# Editing a nanobody against a transposase helix-turn-helix protein

Target, a transposase putative helix-turn-helix domain-containing protein from Bacilli: MTLKGIRLRIYPNKEQQLKIKLNFSYNWFVWNQMLNMMITRYENNPQATFLNAFALNNLLPTLKSYYHWLKEAEITSLQVTNHDLVEAYKKFFKKTRSITQV

Starting nanobody: EVQLVESGGGLVQAGGSLRLSCAASGSISRRIRSRWYRQAPGKQRELVASINNFGNANYVDSVKGRFTISRDNAENTLYLQMNSLKPEDTAVYYCWDLRYGGDLDEYWGQGTQVTVSS

The two are predicted to dock like this:
């Protein structure tokens, strides 16, 4: 049961639902590509500088050149994904680094 | 909460083979990357093999061609097939998972002993 009477509820049609599902899949793909790249980068060189969201956003055109279907993704959502990924990785890295230093 | 349990370790003669398993239980979190580490007595823990969620595997040079990392997503199990074992492979082997379920978290197994006799 959704809460009605508090706010207007929007129900996307079938075409809109497909577009939302596709955009979610595109963002999950970018999340995984960027995360795997960051992990490998650190494994190869622990002295590598930490990549921020701006750096990841600058890689999006290159990623789209290899995976042309990513051009269908809403660009702002990909940038939010990169921002959220960087925050998640920073939290994890601090946790892992603390464990390693002990 | 995810729990990892290794099995398949034991005593084996040089040149022999072992297959390690790492069963994961609990959590609906998404698996990002899995690894096998090993630690010989008096030595630092070292990476042995890694596999990411795209299926790409990487190995330390000393085990390339002899060890194979794989996983069965349906059974939530990680494997390490170890062939042509050498006494220097003697160590406690640990499985490791990186998972995402709102946060990134790592999980470690308790380890399984592998002893390769000369």
């Amino acid at each position: 049961m959704t809460l009605k009477g508090i706010r207007l509820r929007i129900y996307p049609n079938k075409e809109q639902q497909l577009k939302i599902k596709l955009n979610f899949s595109y963002n999950w793909f970018v999340w995984n590509q960027m995360l795997n790249m960051m992990i490998t980068r650190y494994e190869n060189n622990p002295q590598a500088t930490f990549l921020n969201a701006f750096a990841l956003n600058n890689l999006l055109p290159t990623l789209k050149s290899y995976y042309h279907w990513l051009k269908e993704a809403e660009i702002t959502s990909l940038q939010v994904t990169n921002h959220d990924l960087v925050e998640a990785y920073k939290k994890f890295f601090k946790k892992t680094r603390s464990i390693t230093q002990v | 909460e995810v729990q990892l349990v290794e099995s398949g370790g034991g005593l084996v003669q040089a040149g022999g083979s072992l297959r390690l398993s790492c069963a994961a239980s609990g959590s609906i979190s998404r698996r990002i990357r899995s690894r096998w580490y090993r630690q010989a007595p008096g030595k630092q823990r070292e990476l042995v093999a890694s596999i990411n969620n795209f299926g790409n595997a990487n190995y330390v040079d000393s085990v390339k061609g002899r060890f194979t990392i794989s996983r069965d997503n349906a059974e939530n199990t990680l494997y390490l097939q170890m062939n042509s074992l050498k006494p220097e492979d003697t160590a406690v082997y640990y499985c490791w998972d990186l998972r995402y379920g709102g946060d990134l978290d790592e999980y470690w197994g308790q380890g399984t002993q592998v002893t390769v006799s000369s």

The site is largely helical. The starting binder touches the target's nonpolar Trp28, Trp31, Leu35, Ile39 and Phe92, polar Asn32 and Asn36, and charged Glu43, Lys91 and Lys95, among others. Numbering runs sequentially along each chain, not by an antibody scheme.

All structures, gains, losses and ties are computed rather than measured. Each mutant is made from the baseline, the best binder so far, and compared with it.

## Leu98Val

Problem: What does Leu98Val do in CDR3?

Solution: Predicted affinity falls sharply. Leu98 rests against target Phe92, whereas the mutant cannot be placed reliably. Valine may be too short to fill that space.

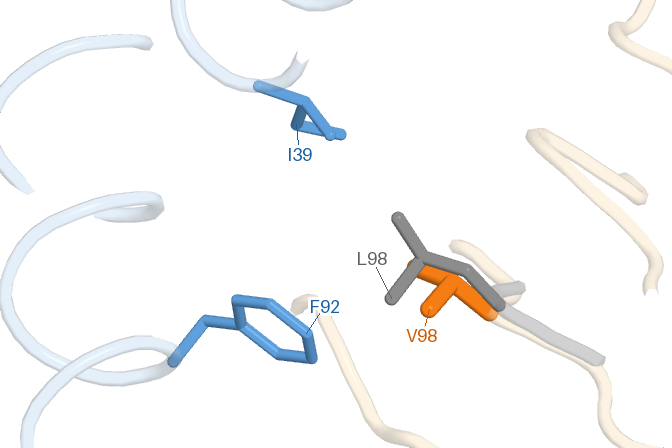
Leu98Val near target Ile39 and Phe92, with the old side chain gray, the new one orange and target residues blue. Only one of the repeated predictions is pictured each time, with dashes for its possible hydrogen bonds; a bond that most other predictions lack is treated as absent in the text.

## Ile32Val

Problem: How does Ile32Val fare in CDR1?

Solution: Predicted affinity rises, making this the baseline. Val32 keeps the contact with target Leu35 and adds Trp28, suggesting that the smaller side chain fits better. Elsewhere, binder Arg33 loses its salt bridge to target Glu43.

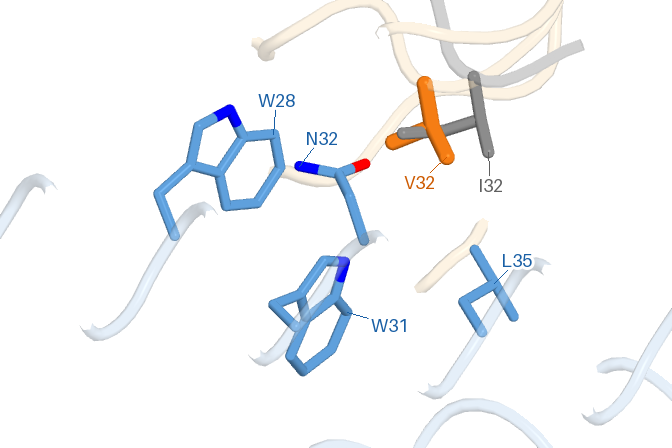
Ile32Val among target Trp28, Trp31, Asn32 and Leu35.

## Leu98Ile

Problem: What follows from Leu98Ile, which moves the side chain's branch point?

Solution: The mutant is far inferior by the score. Ile98 still meets target Phe92, but binder Val32, Phe54 and Glu106 each lose an aromatic partner. New polar contacts apparently do not compensate.

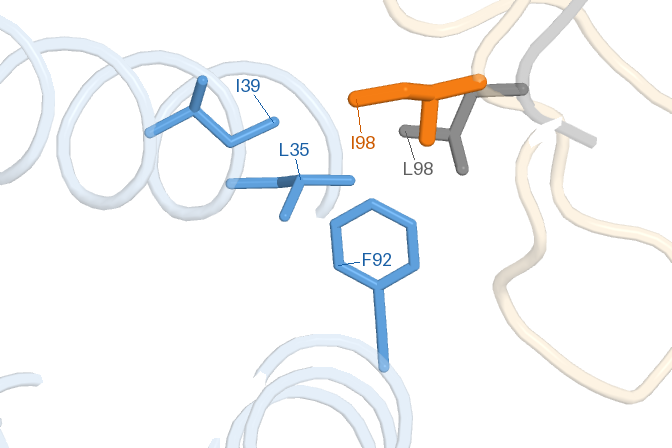
Leu98Ile beside target Leu35, Ile39 and Phe92.

## Arg33Phe

Problem: What is the effect of Arg33Phe in CDR1?

Solution: It is predicted to impair binding. The ring retains arginine's contact with target Ile39 but gives up the hydrogen bond to Asn36, a plausible cost.

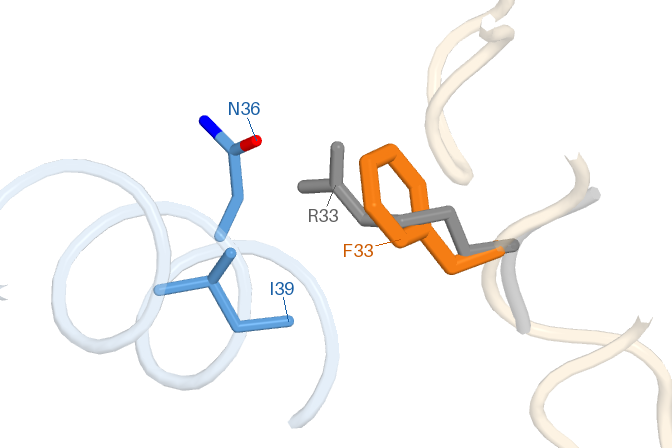
Arg33Phe near target Asn36 and Ile39.

## Arg33Tyr and Asn52Leu

Problem: What happens when Arg33Tyr accompanies Asn52Leu in CDR2?

Solution: The pair is predicted to improve binding, and both enter the baseline. Tyr33 still touches target Ile39 and hydrogen-bonds to Glu43 instead of Asn36. Leu52 keeps target Asn36 and adds a nonpolar contact with Ile39. Either edit could be responsible.

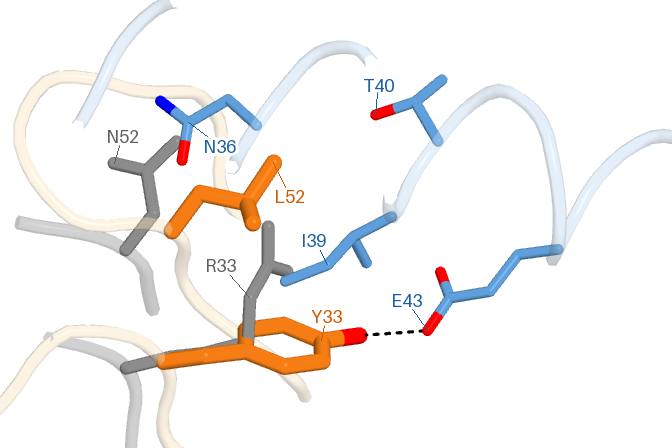
Arg33Tyr and Asn52Leu with target Asn36, Ile39, Thr40 and Glu43.

## Asn53Asp

Problem: How does the binder respond to Asn53Asp in CDR2?

Solution: Predicted affinity falls steeply. Asn53 hydrogen-bonds to target Asn32 and makes a backbone hydrogen bond with Asn36; the mutant yields no dependable complex. A charge may be hard to accommodate in this arrangement.

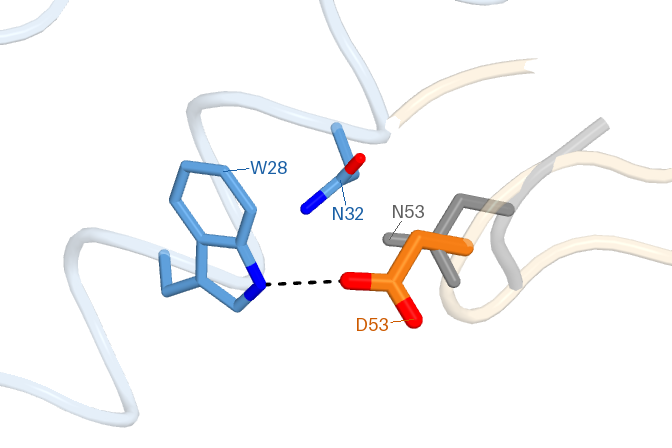
Asn53Asp beside target Trp28 and Asn32.

## Tyr33Phe, Asn53Asp, Asn56Ile and Leu98Ile

Problem: What comes of combining Tyr33Phe, Asn53Asp, Asn56Ile and Leu98Ile?

Solution: This mutant is superior by the score and becomes the baseline. The binder shifts position. Phe33 leaves target Ile39 and Glu43 for Leu35 and Asn36, while Asp53 hydrogen-bonds to target Trp28. Ile56 reaches target Phe29 and Tyr67, where asparagine had no steady partner, and Ile98 touches target Leu35 as well as Phe92. Binder Arg35 gains hydrogen bonds to target Asn36 and Thr40.

Two of these edits are harmful alone, so the new arrangement may accommodate them. No single edit can take the credit.

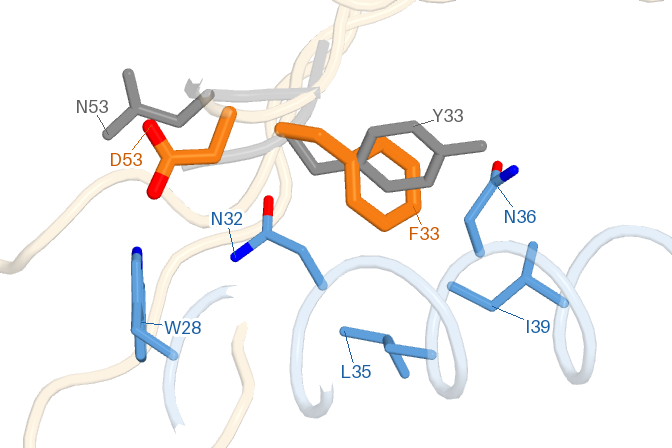
Tyr33Phe and Asn53Asp near target Trp28, Asn32, Leu35 and Asn36, with the old binder overlaid on the new pose.

## Leu104Phe

Problem: What does Leu104Phe do in CDR3?

Solution: It is predicted to impair binding severely. Leu104 nestles against target Leu35, Ala88 and Phe92. The ring may be too bulky there, though no trustworthy model of the mutant is available to check.

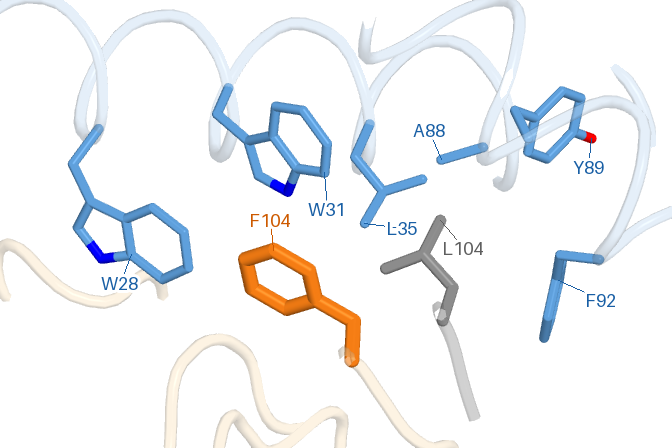
Leu104Phe overlaid on the baseline pose, near target Leu35, Ala88 and Phe92.

## Arg30Gly and Leu52Pro

Problem: How do Arg30Gly and Leu52Pro fare together?

Solution: Predicted affinity falls. Gly30 only grazes target Trp28, which arginine lay against. Pro52 gives up leucine's contacts with target Gln33 and Asn36 and scarcely reaches Asn32. Either loss of packing could matter.

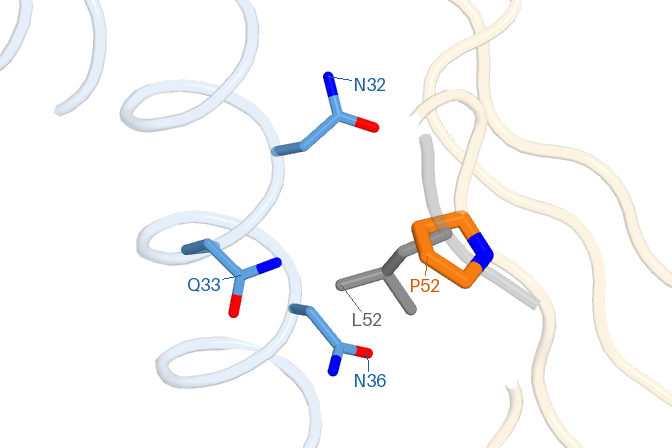
Leu52Pro beside target Asn32, Gln33 and Asn36.

## Tyr100Phe

Problem: What happens when Tyr100Phe removes a CDR3 hydroxyl?

Solution: Predicted affinity is about unchanged, and the baseline keeps tyrosine. Both rings lie against target Trp31, suggesting that the hydroxyl contributes little.

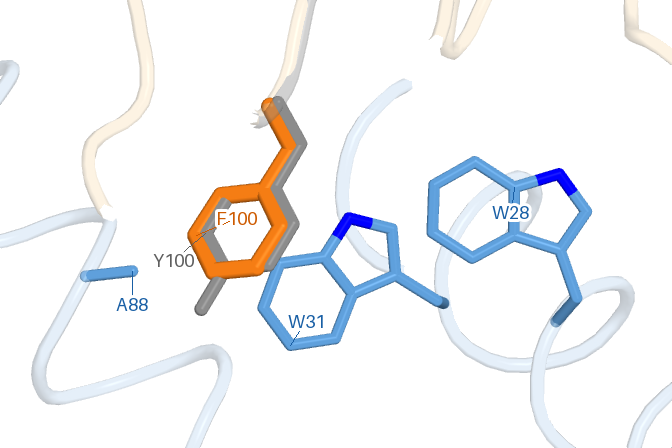
Tyr100Phe with target Trp28, Trp31 and Ala88.

## Phe54Trp

Problem: What is the effect of Phe54Trp in CDR2?

Solution: Predicted affinity rises, and Trp54 joins the baseline. Both residues touch target Phe29 and Trp69, so the contacts alone do not explain the gain. The larger ring may cover them more fully.

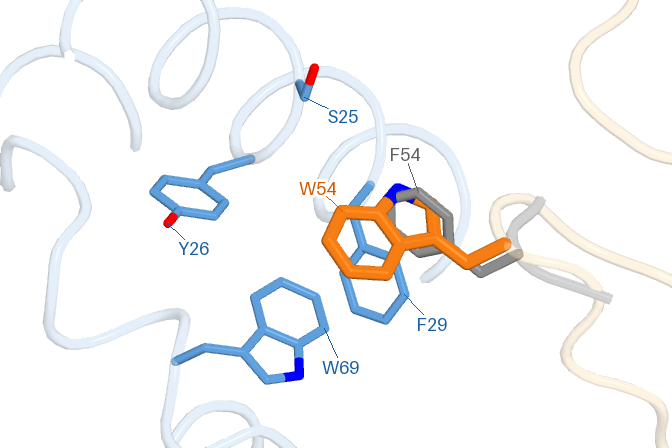
Phe54Trp among target Ser25, Tyr26, Phe29 and Trp69.

## Arg35Glu

Problem: What follows from the CDR1 charge reversal Arg35Glu?

Solution: By the score, it is greatly inferior. Arg35 hydrogen-bonds to target Asn36 and Thr40 and forms a salt bridge with Glu43. The mutant finds no convincing placement, probably because glutamate repels that acid.

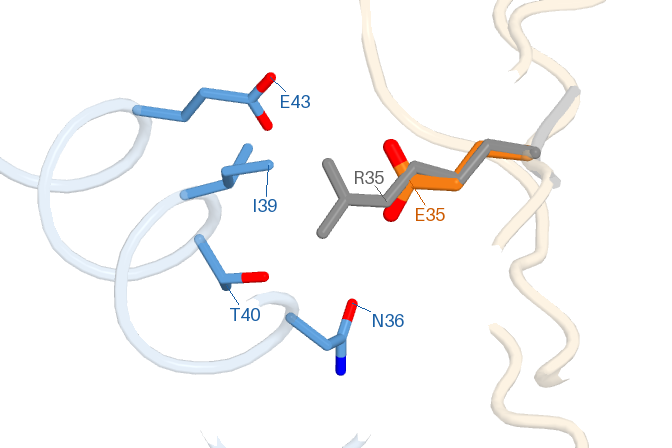
Arg35Glu overlaid on the baseline pose, near target Asn36, Thr40 and Glu43.

## Arg31Tyr, Leu52Asp, Trp54Phe and Glu106Asp

Problem: What do Arg31Tyr, Leu52Asp, Trp54Phe and Glu106Asp do together?

Solution: They are predicted to impair binding. Asp52 loses leucine's packing against target Gln33 and Asn36, and Phe54 trades target Trp69 for Trp28 and Asn32. Binder positions 31 and 106 keep their partners, but Val32 loses several contacts. Poorer packing is a likely cause, though the edits cannot be separated.

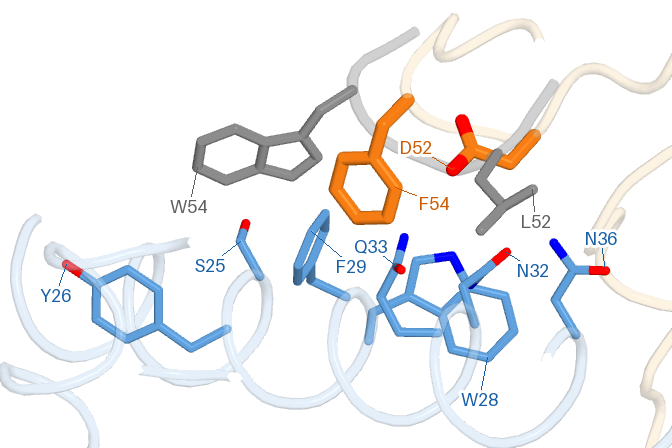
Trp54Phe and Leu52Asp near target Trp28, Phe29, Asn32, Gln33 and Asn36.

## Val32Trp, Ile98Ser, Tyr100Trp and Leu104Met

Problem: How does a mutant with Val32Trp, Ile98Ser, Tyr100Trp and Leu104Met compare?

Solution: Its predicted affinity falls a long way, and its bound structure is uncertain. The original residues together cover target Trp31, Leu35 and Phe92. Added bulk could crowd this nonpolar patch, while serine could leave a gap.

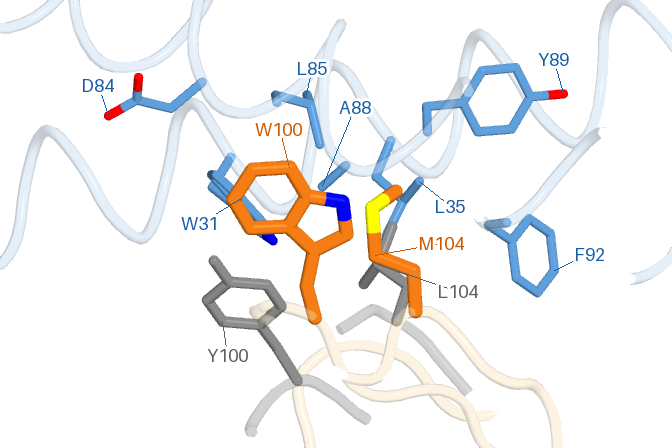
Leu104Met and Tyr100Trp overlaid on the baseline pose, near target Trp31, Leu35, Ala88 and Phe92.

## Val32Ile

Problem: What does Val32Ile do by restoring the starting residue?

Solution: The mutant is inferior by the score. Both side chains touch target Trp28, Trp31, Asn32 and Leu35, so these contacts offer no explanation. The result does agree with the earlier preference for valine.

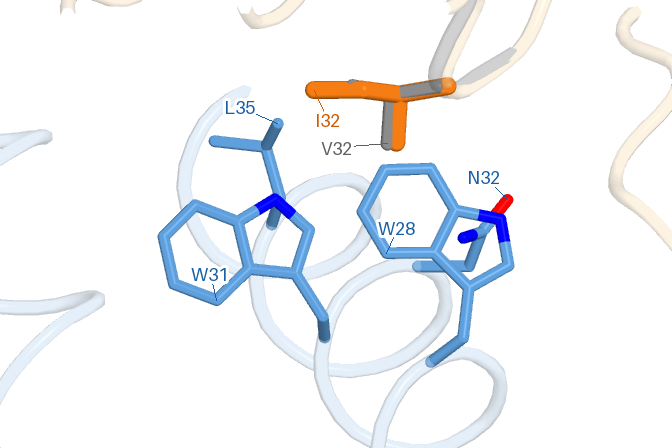
Val32Ile among target Trp28, Trp31, Asn32 and Leu35.

## Val32Ile, Phe33His, Leu52Asn and Glu106Leu

Problem: What happens with Val32Ile, Phe33His, Leu52Asn and Glu106Leu combined?

Solution: The set is predicted to impair binding greatly, and no reliable complex emerges. Besides the unfavorable isoleucine, it puts polar groups where binder Phe33 and Leu52 press against target Asn36, and replaces a partner of target Phe92. Each edit's share is unknown.

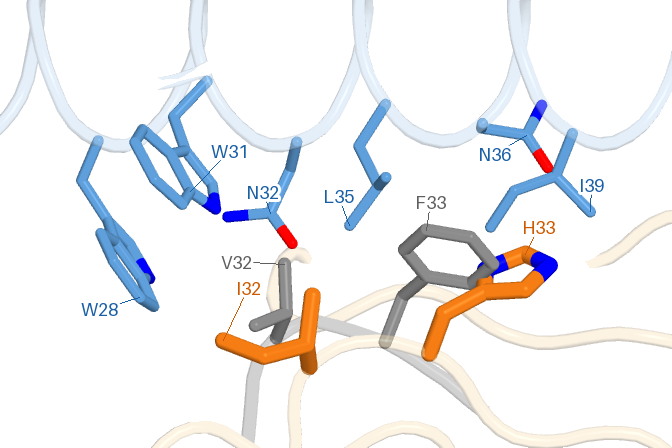
Val32Ile and Phe33His near target Trp28, Trp31, Leu35 and Asn36.

## Asp53Glu and Leu104Lys

Problem: What comes of pairing Asp53Glu with Leu104Lys?

Solution: Predicted affinity falls heavily, leaving the binder's position unresolved. Lysine would bring charge to leucine's nonpolar site at target Leu35, Ala88 and Phe92. Glutamate might also disturb Asp53's fit against target Asn32.

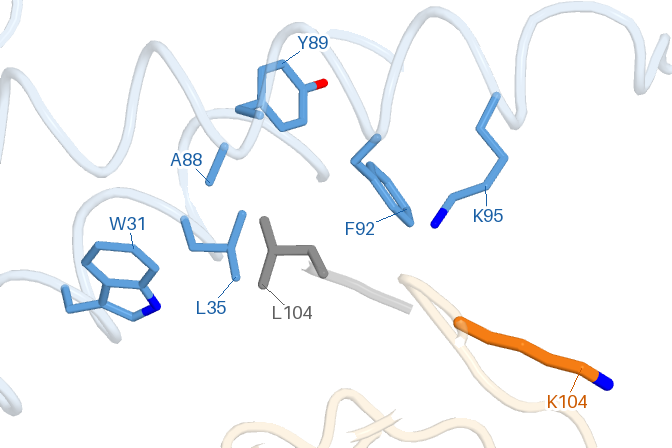
Leu104Lys overlaid on the baseline pose, near target Leu35, Ala88, Phe92 and Lys95.

## The best design and what the target favors

The best design is the baseline established by Phe54Trp: EVQLVESGGGLVQAGGSLRLSCAASGSISRRVFSRWYRQAPGKQRELVASILDWGIANYVDSVKGRFTISRDNAENTLYLQMNSLKPEDTAVYYCWDIRYGGDLDEYWGQGTQVTVSS

It carries Ile32Val, Arg33Phe, Asn52Leu, Asn53Asp, Phe54Trp, Asn56Ile and Leu98Ile. It is far superior to the start by the score, with a confidently modelled interface.

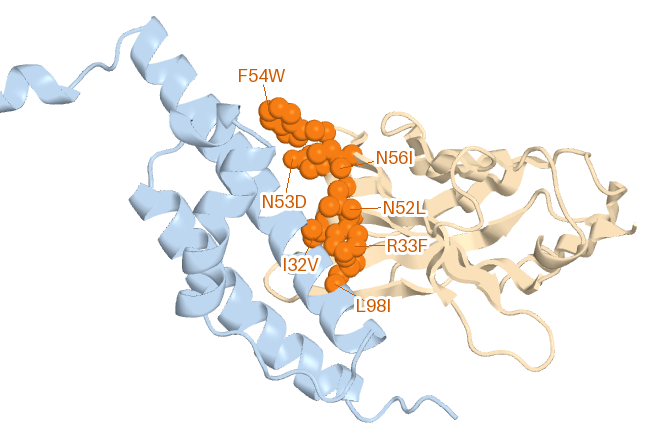
The final complex, with the target pale blue, the binder pale orange and changed side chains as orange spheres.

The predictions favor closely fitted aliphatic residues around target Leu35: binder Val32, Ile98 and Leu104, the last two also meeting target Phe92. Binder position 100 accepts tyrosine or phenylalanine against target Trp31. Binder Trp54 and Ile56 supply nonpolar cover around target Phe29, as Phe33 and Leu52 do around target Asn36.

The favored charges are complementary, with binder Arg35 facing target Glu43 and binder Asp105 facing target Lys95, although the latter pair is untested by edits.

In the binder, the predictions discourage an acid at 35, anything larger than valine at 32, and replacing Leu104. Shortening residue 98 also fares poorly, as do combinations that remove Leu52. Phe33, Asp53 and Ile98 appear to depend on context: each loses when introduced alone, yet all belong to the best design.